Student: The target is a peptidase A2 domain-containing protein from Paenibacillus.

Target sequence: MAVELRLLHGLPIVDIDVIFAGRRLRLENILMDTGSAGTILDADAVFEIGVKPEGSDKTAIIHGVGGTEIVFTKWFDSVILGEWSVNSCKIEVGAMDYGIDIQGILGFDFIRTAKLVIDTDRMQVYSSN

Starting minibinder: MIYKKLSKNAKKIYKEGEKLNVDEEAFFDVLMAVMTNAFHPIDDKEEGKITEAEAEKMIEKHMEKQVKDQSEEIKELIKKFVSELKDLLK

Predicted complex (target, then binder):
Amino acid sequence: MAVELRLLHGLPIVDIDVIFAGRRLRLENILMDTGSAGTILDADAVFEIGVKPEGSDKTAIIHGVGGTEIVFTKWFDSVILGEWSVNSCKIEVGAMDYGIDIQGILGFDFIRTAKLVIDTDRMQVYSSN
Amino acid sequence: MIYKKLSKNAKKIYKEGEKLNVDEEAFFDVLMAVMTNAFHPIDDKEEGKITEAEAEKMIEKHMEKQVKDQSEEIKELIKKFVSELKDLLK
Repeated sequence: MAVELRLLHGLPIVDIDVIFAGRRLRLENILMDTGSAGTILDADAVFEIGVKPEGSDKTAIIHGVGGTEIVFTKWFDSVILGEWSVNSCKIEVGAMDYGIDIQGILGFDFIRTAKLVIDTDRMQVYSSN
Repeated sequence: MIYKKLSKNAKKIYKEGEKLNVDEEAFFDVLMAVMTNAFHPIDDKEEGKITEAEAEKMIEKHMEKQVKDQSEEIKELIKKFVSELKDLLK
């Protein structure tokens, strides 16, 4: 059951579900980005299911093509793409002030862990498992 | 929207501090502590759990503790951050 890879401003996107503290949220327009080492989710989107910065959270500045962003790190129960999931995920959370309407980036860390195949000929994503 | 506005203000202050001869690691740590603490009073005020004045006092009290042992340049930058984020309480 492959997931459709869609385009937003020429960039490859999918939709995902995340689970945090037992609460499920659908996130839309997630950039599939093999060029990013880490996965990041939009802080204001995931706030809905109780993801909030705490003093004990690790924080960092990350640097990308769109500029810099301040992130805090949270443990998510899982990140779900179609029928595939990665459990116990350490995810960076920050503002997605990127100039386009995305709610996050699935980075190479997630792509490798989920063993994803990105098929640009068929515009699909699936796990080789 | 609270995090997006906090992050934007914090990045602005961080960039200003890069132009100064400050301990960048100490500055970043203090700025992040103050920013992450400010989220909760602002959120509580937005939900009507506390007043604007209560949220402001909570943020200022925490900030004062965080900057107590810091250089004057760091203190000035962090005080500027707190002053600018008060617009989020309106």

All structures and outcomes here come from computation, not from experiment.

Would Y14F, F28Y, M35A and F39L be a predicted step backward for this binder?

Tutor: Yes, predicted binding worsens greatly. In the starting design, our current lead, Y14 on helix 1 rests against target I61. On helix 2, F28 covers target T59, A60 and I61, M35 meets target I70, and F39 lies against target F47, K52 and P53. The mutant cannot be placed reliably. Shrinking two hydrophobic side chains may cost packing, but no single mutation can be blamed.

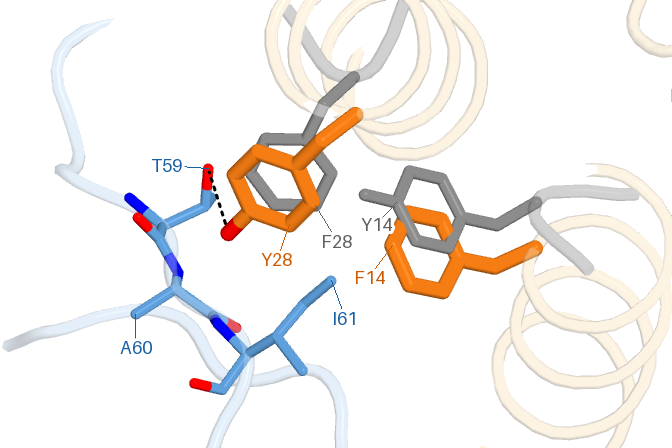
Binder F28Y and Y14F near target T59, A60 and I61, with old side chains gray, new ones orange and target residues blue. In every panel, a dashed line is a polar contact in that particular model; some don't hold up in repeat predictions, and the text doesn't count them.

Student: Will S7A, K11R and F28M let the binder engage the target more strongly?

Tutor: No, less strongly, by prediction. Binder S7 and K11 both lose polar bonds to target E69, and K11's hydrogen bond to the target's T68 backbone goes too. Their replacements only pack, even though arginine keeps the charge. Binder M28 holds just target I61, suggesting that a flexible chain covers this strand less well than a flat ring.

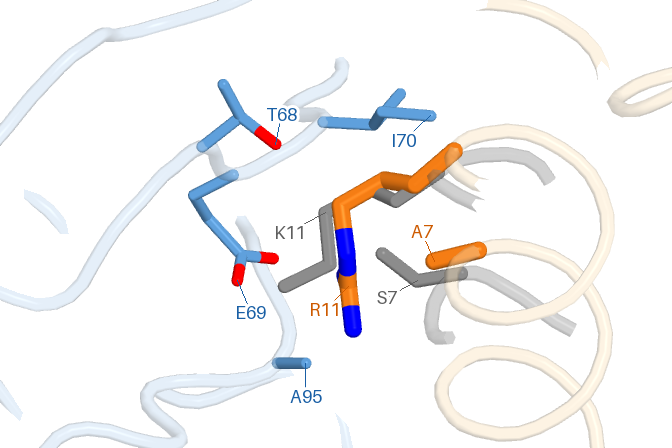
Binder K11R and S7A beside target T68, E69 and I70.

Student: If Y14M, T36E and F39D went in, would the complex be more or less stable?

Tutor: Far less stable in the model, with no dependable binding position. In the current lead, T36 and F39 both touch target P53, while Y14 touches target I61. Carboxylates are costly to bury, so two acids probably suit the nonpolar surface around that proline poorly.

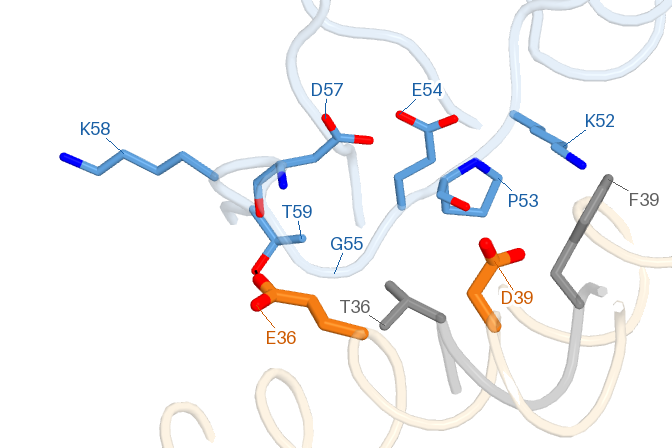
Binder T36E and F39D near target K52, P53 and E54.

Student: Does the mutant with Y3M, S7R, F28D and M32R represent an improvement in binding?

Tutor: No, a large predicted regression. Binder Y3 normally nestles among target A43, P53, F72, G94 and A95 and hydrogen-bonds to the target's I70 backbone, a bond methionine's side chain cannot donate. Binder S7 bonds to target E69, and F28 and M32 cover the target's strands. The new contacts are uncertain, but losing two rings and putting charges at packing positions could both hurt.

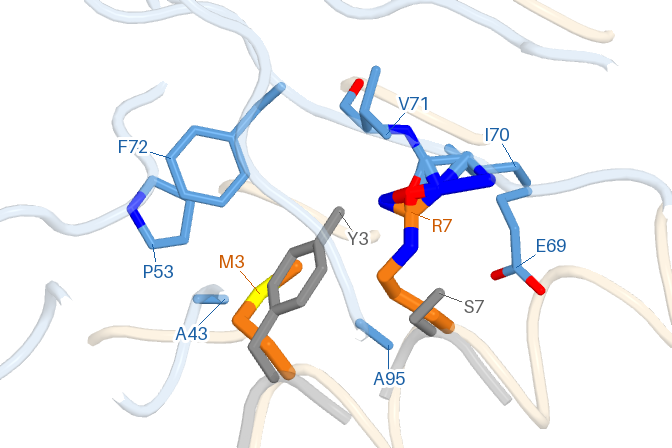
Binder Y3M and S7R with target A43, P53, E69 and F72.

Student: Would Y14D, M32Y and M35K set the binder back?

Tutor: Yes, binding is expected to fall sharply, and no trustworthy arrangement emerges. Binder Y14 sits on target I61, while binder M32 and M35 share target I70. Isoleucines offer charged groups no partner, and tyrosine might crowd the space that methionine filled.

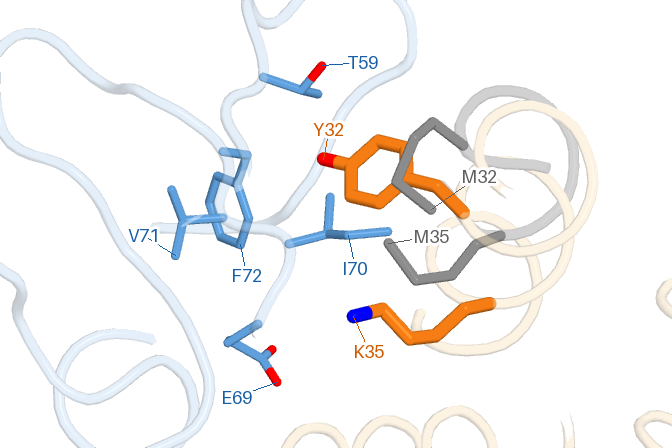
Binder M32Y and M35K near target T59, I70 and F72.

Student: Will M1K, K8R and E47Q give the binder a stronger hold?

Tutor: Yes, a stronger predicted hold, and this mutant becomes the current lead. Binder K8 had no lasting contact, whereas R8 forms a salt bridge from helix 1 to target D97. At the binder's tip, K1 packs against target D44 in place of M1's backbone hydrogen bond. Binder position 47 makes no steady contact either way. The new bridge may explain the gain, though it isn't tested alone, and binder M35 loses target I70 while binder H40 loses its bond to target E54.

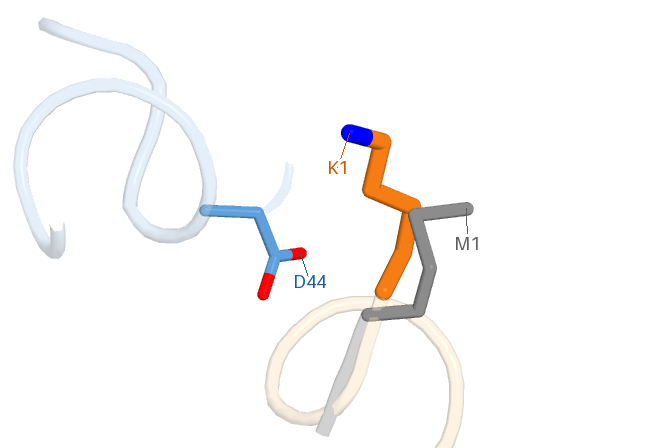
Binder M1K next to target D44.

Student: With S7K, R8Q and F39D, would the complex be more or less stable?

Tutor: Much less stable, as computed, and the binder's placement becomes unclear. Binder S7 only grazes the target in the current lead. Neutral glutamine cannot keep the salt bridge to target D97, and aspartate removes the ring lying against target F47, K52 and P53. Either loss could matter.

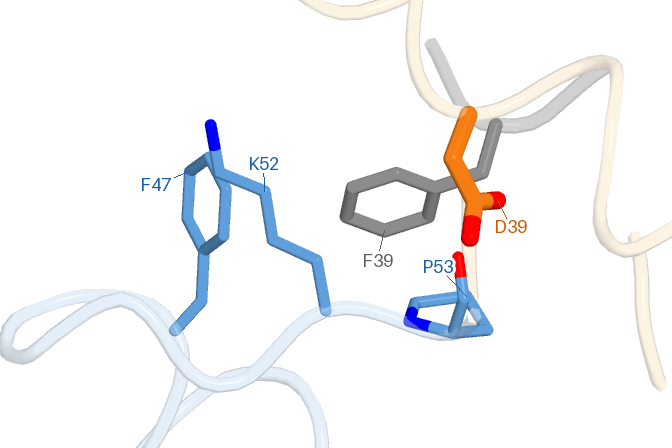
Binder F39D, laid onto the current lead's pose, with target F47, K52 and P53.

Student: Are S7I, K11L, T36Y and H40K an improvement?

Tutor: No, predicted binding regresses badly. Binder L11 still touches target T68 and I70 but cannot make lysine's polar bonds. Binder K40 gives up histidine's contacts with target K52 and the P53 backbone. Binder I7 hardly engages, while Y36 additionally reaches target T59. The whole binder shifts, perhaps to fit the added bulk, and its residues 2 and 3 lose their backbone bonds to target D44. New contacts elsewhere apparently don't compensate.

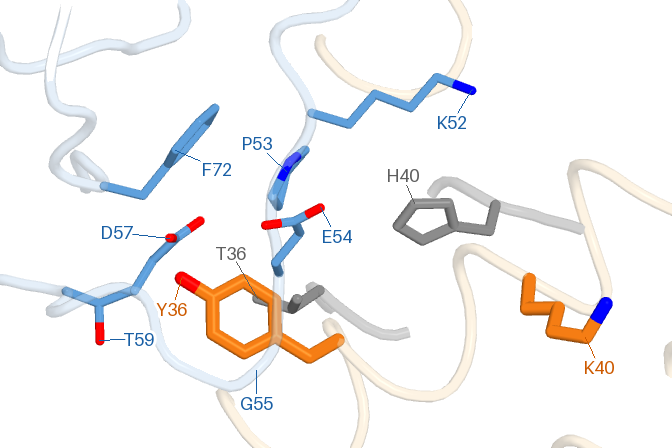
Binder T36Y and H40K around target K52, P53, E54 and T59.

Student: Would Y3L, R8N and Y14F be a step backward?

Tutor: Yes, a big one for modelled binding. Of tyrosine's many partners, binder L3 keeps only target F72, and binder residues 2 to 4 all lose their backbone bonds to target D44. Binder N8 lets go of target D97, while F14 still meets target I61. This suggests that Y3 both fills its pocket and positions the start of helix 1.

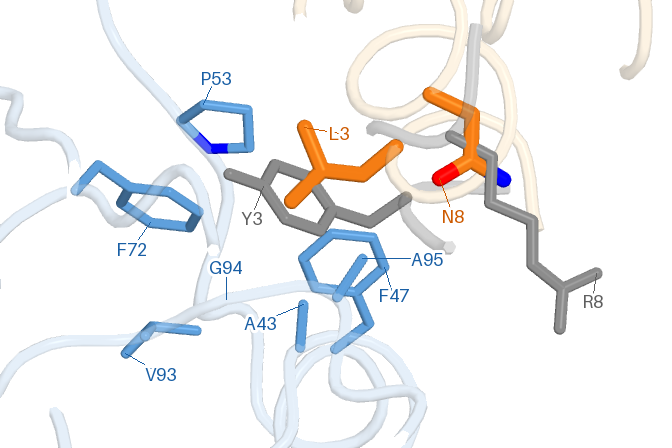
Binder Y3L and R8N with target A43, P53, F72 and A95.

Student: Will K1E, Y14S, F39Y and H40R make the binder engage more strongly?

Tutor: No, far less strongly, the prediction says. Binder S14 no longer reaches target I61, and R40 loses histidine's hold on target K52 and P53. Binder Y39 keeps phenylalanine's partners. Binder E1 makes a backbone bond to target D44, but residue 4 loses its own. The two vacated contacts are plausible causes, as is placing one acid near another.

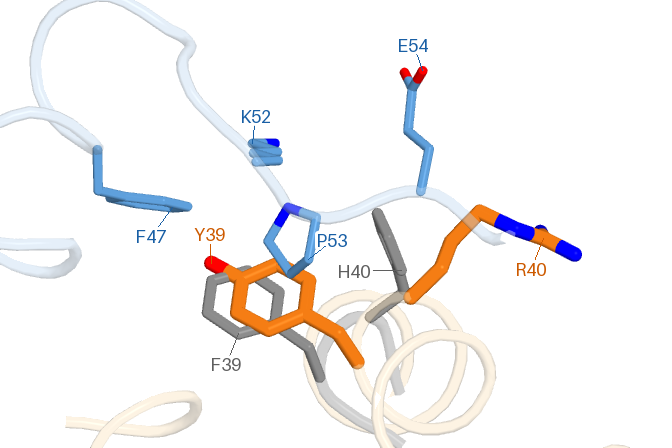
Binder F39Y and H40R beside target F47, K52, P53 and E54.

Student: If I2L, K4T, T36I and D43A went in, would the complex gain or lose stability?

Tutor: It gains predicted stability, so these mutations join the current lead. Binder T4 keeps the backbone bond to target D44, adds a hydrogen bond to it through its hydroxyl, and packs against target A95 and D97. Binder L2 preserves its backbone bond too. Binder I36 touches target P53 and E54 as threonine did, and being more hydrophobic may suit the proline better. Binder A43 gives up a salt bridge to target K52 and most of its contact with target F47, which seems affordable in this combination.

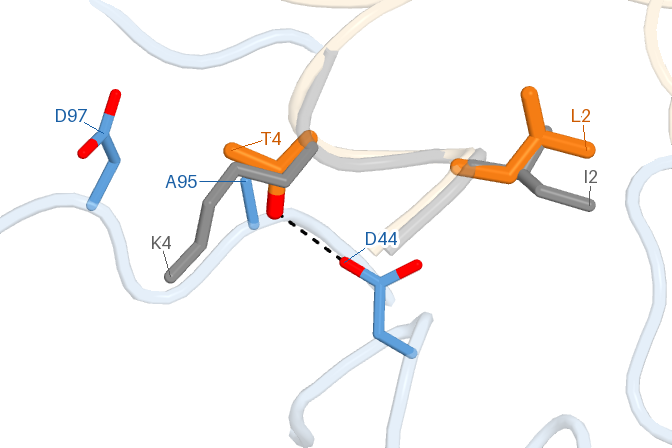
Binder K4T and I2L near target D44, A95 and D97.

Student: Does the mutant with F28L, H40N and A53E improve binding?

Tutor: No, it is a predicted regression. Binder L28 retains target I61 but loses T59 and A60, as methionine did, and binder Y14 slips off that same isoleucine. Binder N40 only brushes target K52 and P53, while E53, on the binder's helix 3, makes no steady contact. The smaller side chains at 28 and 40 probably cover too little surface.

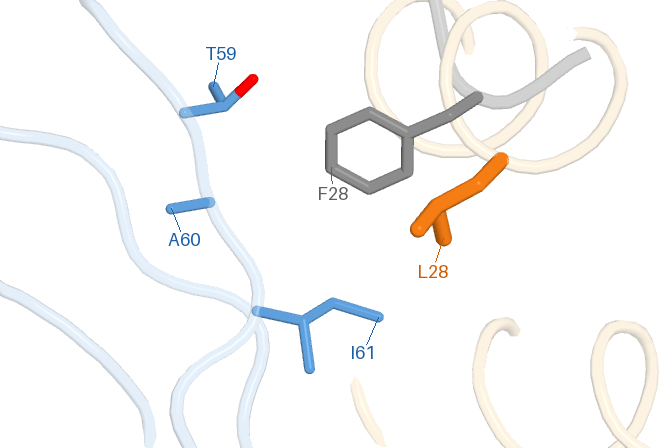
Binder F28L against target T59, A60 and I61.

Student: Would K1N, T4N, R8N and F39W move the binder backward?

Tutor: Yes, computed binding is much worse. Binder N4 loses both of threonine's hydrogen bonds to target D44, although N1 gains a backbone bond there. Binder N8 loses the bridge to target D97. Binder W39 reaches the same three residues as phenylalanine, so its larger ring adds no partner. The missing polar bonds on helix 1 are a likely explanation.

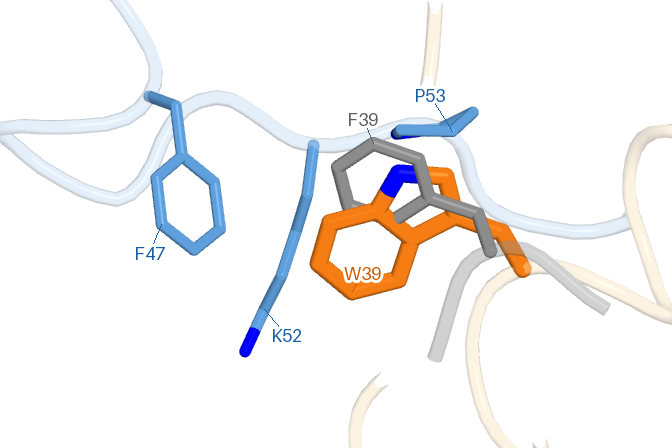
Binder F39W with target F47, K52 and P53.

Student: Will L2K, Y3V, T4R and F39Y tighten the binder's grip?

Tutor: No, the expected grip is far weaker, and the model settles on no convincing complex. Binder residues 2 to 4 normally clasp target D44. Valine is probably too short for tyrosine's pocket, and arginine lacks threonine's compact hydroxyl. Binder Y39 kept its contacts in an earlier mutant, so suspicion falls more on helix 1.

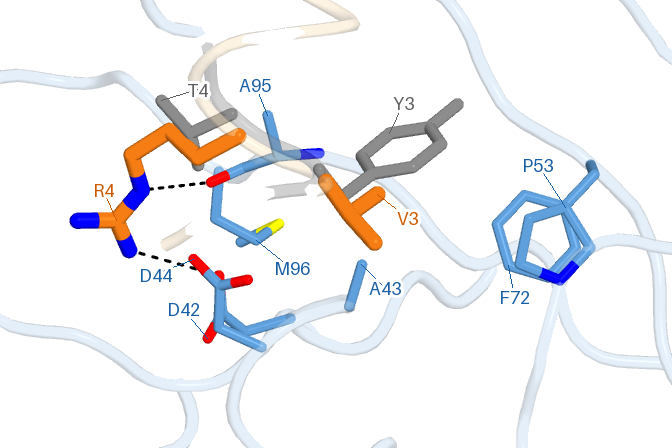
Binder Y3V and T4R near target A43, D44, F72 and A95.

Student: With K1N, A10V, M32L and I36M, would the complex be more or less stable?

Tutor: Much less stable, by prediction. Binder L32 keeps target I70 but loses T59, and N1 scarcely meets target D44. Binder V10 gains packing on target I70, while M36 trades target E54 for T59 and F72. Those mixed changes don't readily explain so large a drop. Binder K11, Y14 and F28 each lose a strand contact, however, hinting at a poorer overall fit.

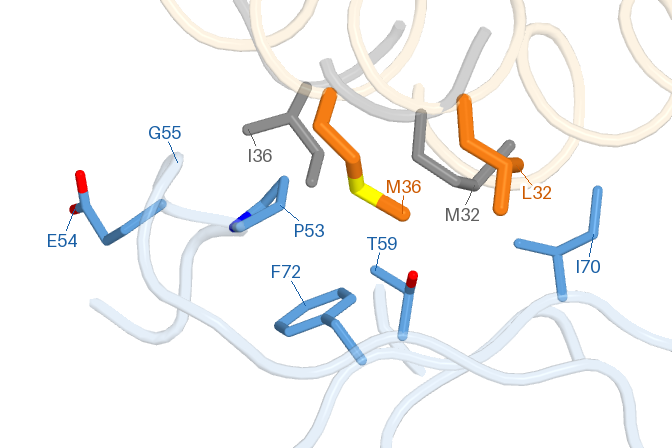
Binder I36M and M32L among target P53, T59, I70 and F72.

Student: Do L2N, F28Y and M32R represent an improvement?

Tutor: No, a steep regression in predicted binding. Binder N2 keeps the backbone bond to target D44, but Y28 holds only target I61. Binder R32 gains a hydrogen bond to target T59 and contact with A60, yet partly burying its charge beside target I70 may cost more than that returns.

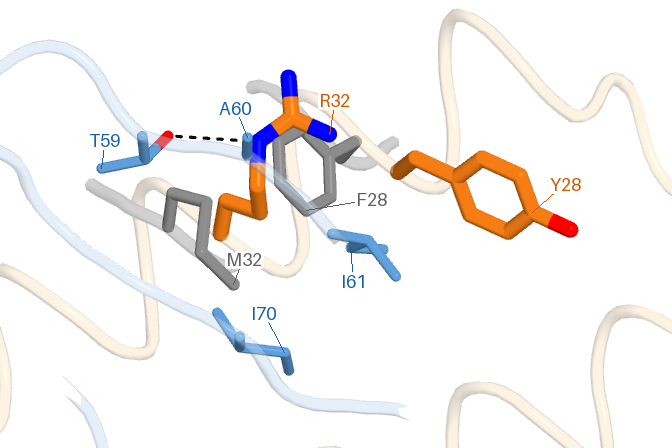
Binder M32R and F28Y beside target T59, A60, I61 and I70.

Student: Which design comes out best overall?

Tutor: The current lead, carrying M1K, I2L, K4T, K8R, T36I, D43A and E47Q. It is predicted to bind far better than the start, with a confidently modelled interface.

Final sequence: KLYTKLSRNAKKIYKEGEKLNVDEEAFFDVLMAVMINAFHPIADKEQGKITEAEAEKMIEKHMEKQVKDQSEEIKELIKKFVSELKDLLK

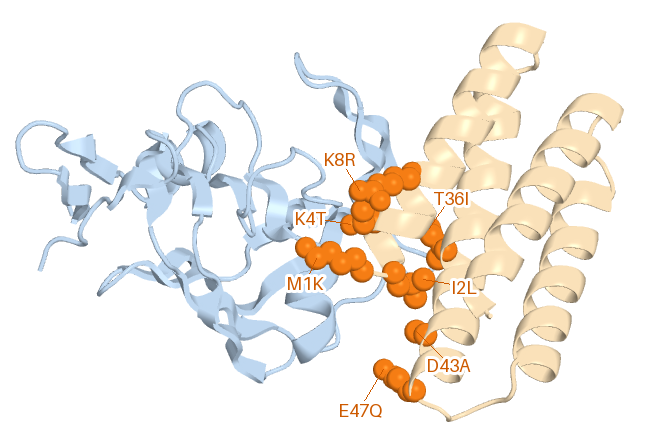
The final complex, with the target pale blue, the binder pale orange and side chains that differ from the start as orange spheres.

Student: So what does this target want from a binder?

Tutor: The mutations came in groups, so individual preferences are inferences. On helix 1, the predictions favor a backbone at positions 2 to 4 that bonds to target D44, a tyrosine at 3 filling the neighboring pocket, and a small hydroxyl side chain at 4. They also favor binder R8 opposite target D97, and binder S7 and K11 opposite target E69.

Elsewhere they favor closely fitted packing: binder Y14 and F28 over target I61, M32 across target T59 and I70, and I36, F39 and H40 around target P53. They disfavor shrinking the rings, putting charges at these packing positions, or giving up helix 1's polar bonds. Even an added contact may not help if the established ones loosen.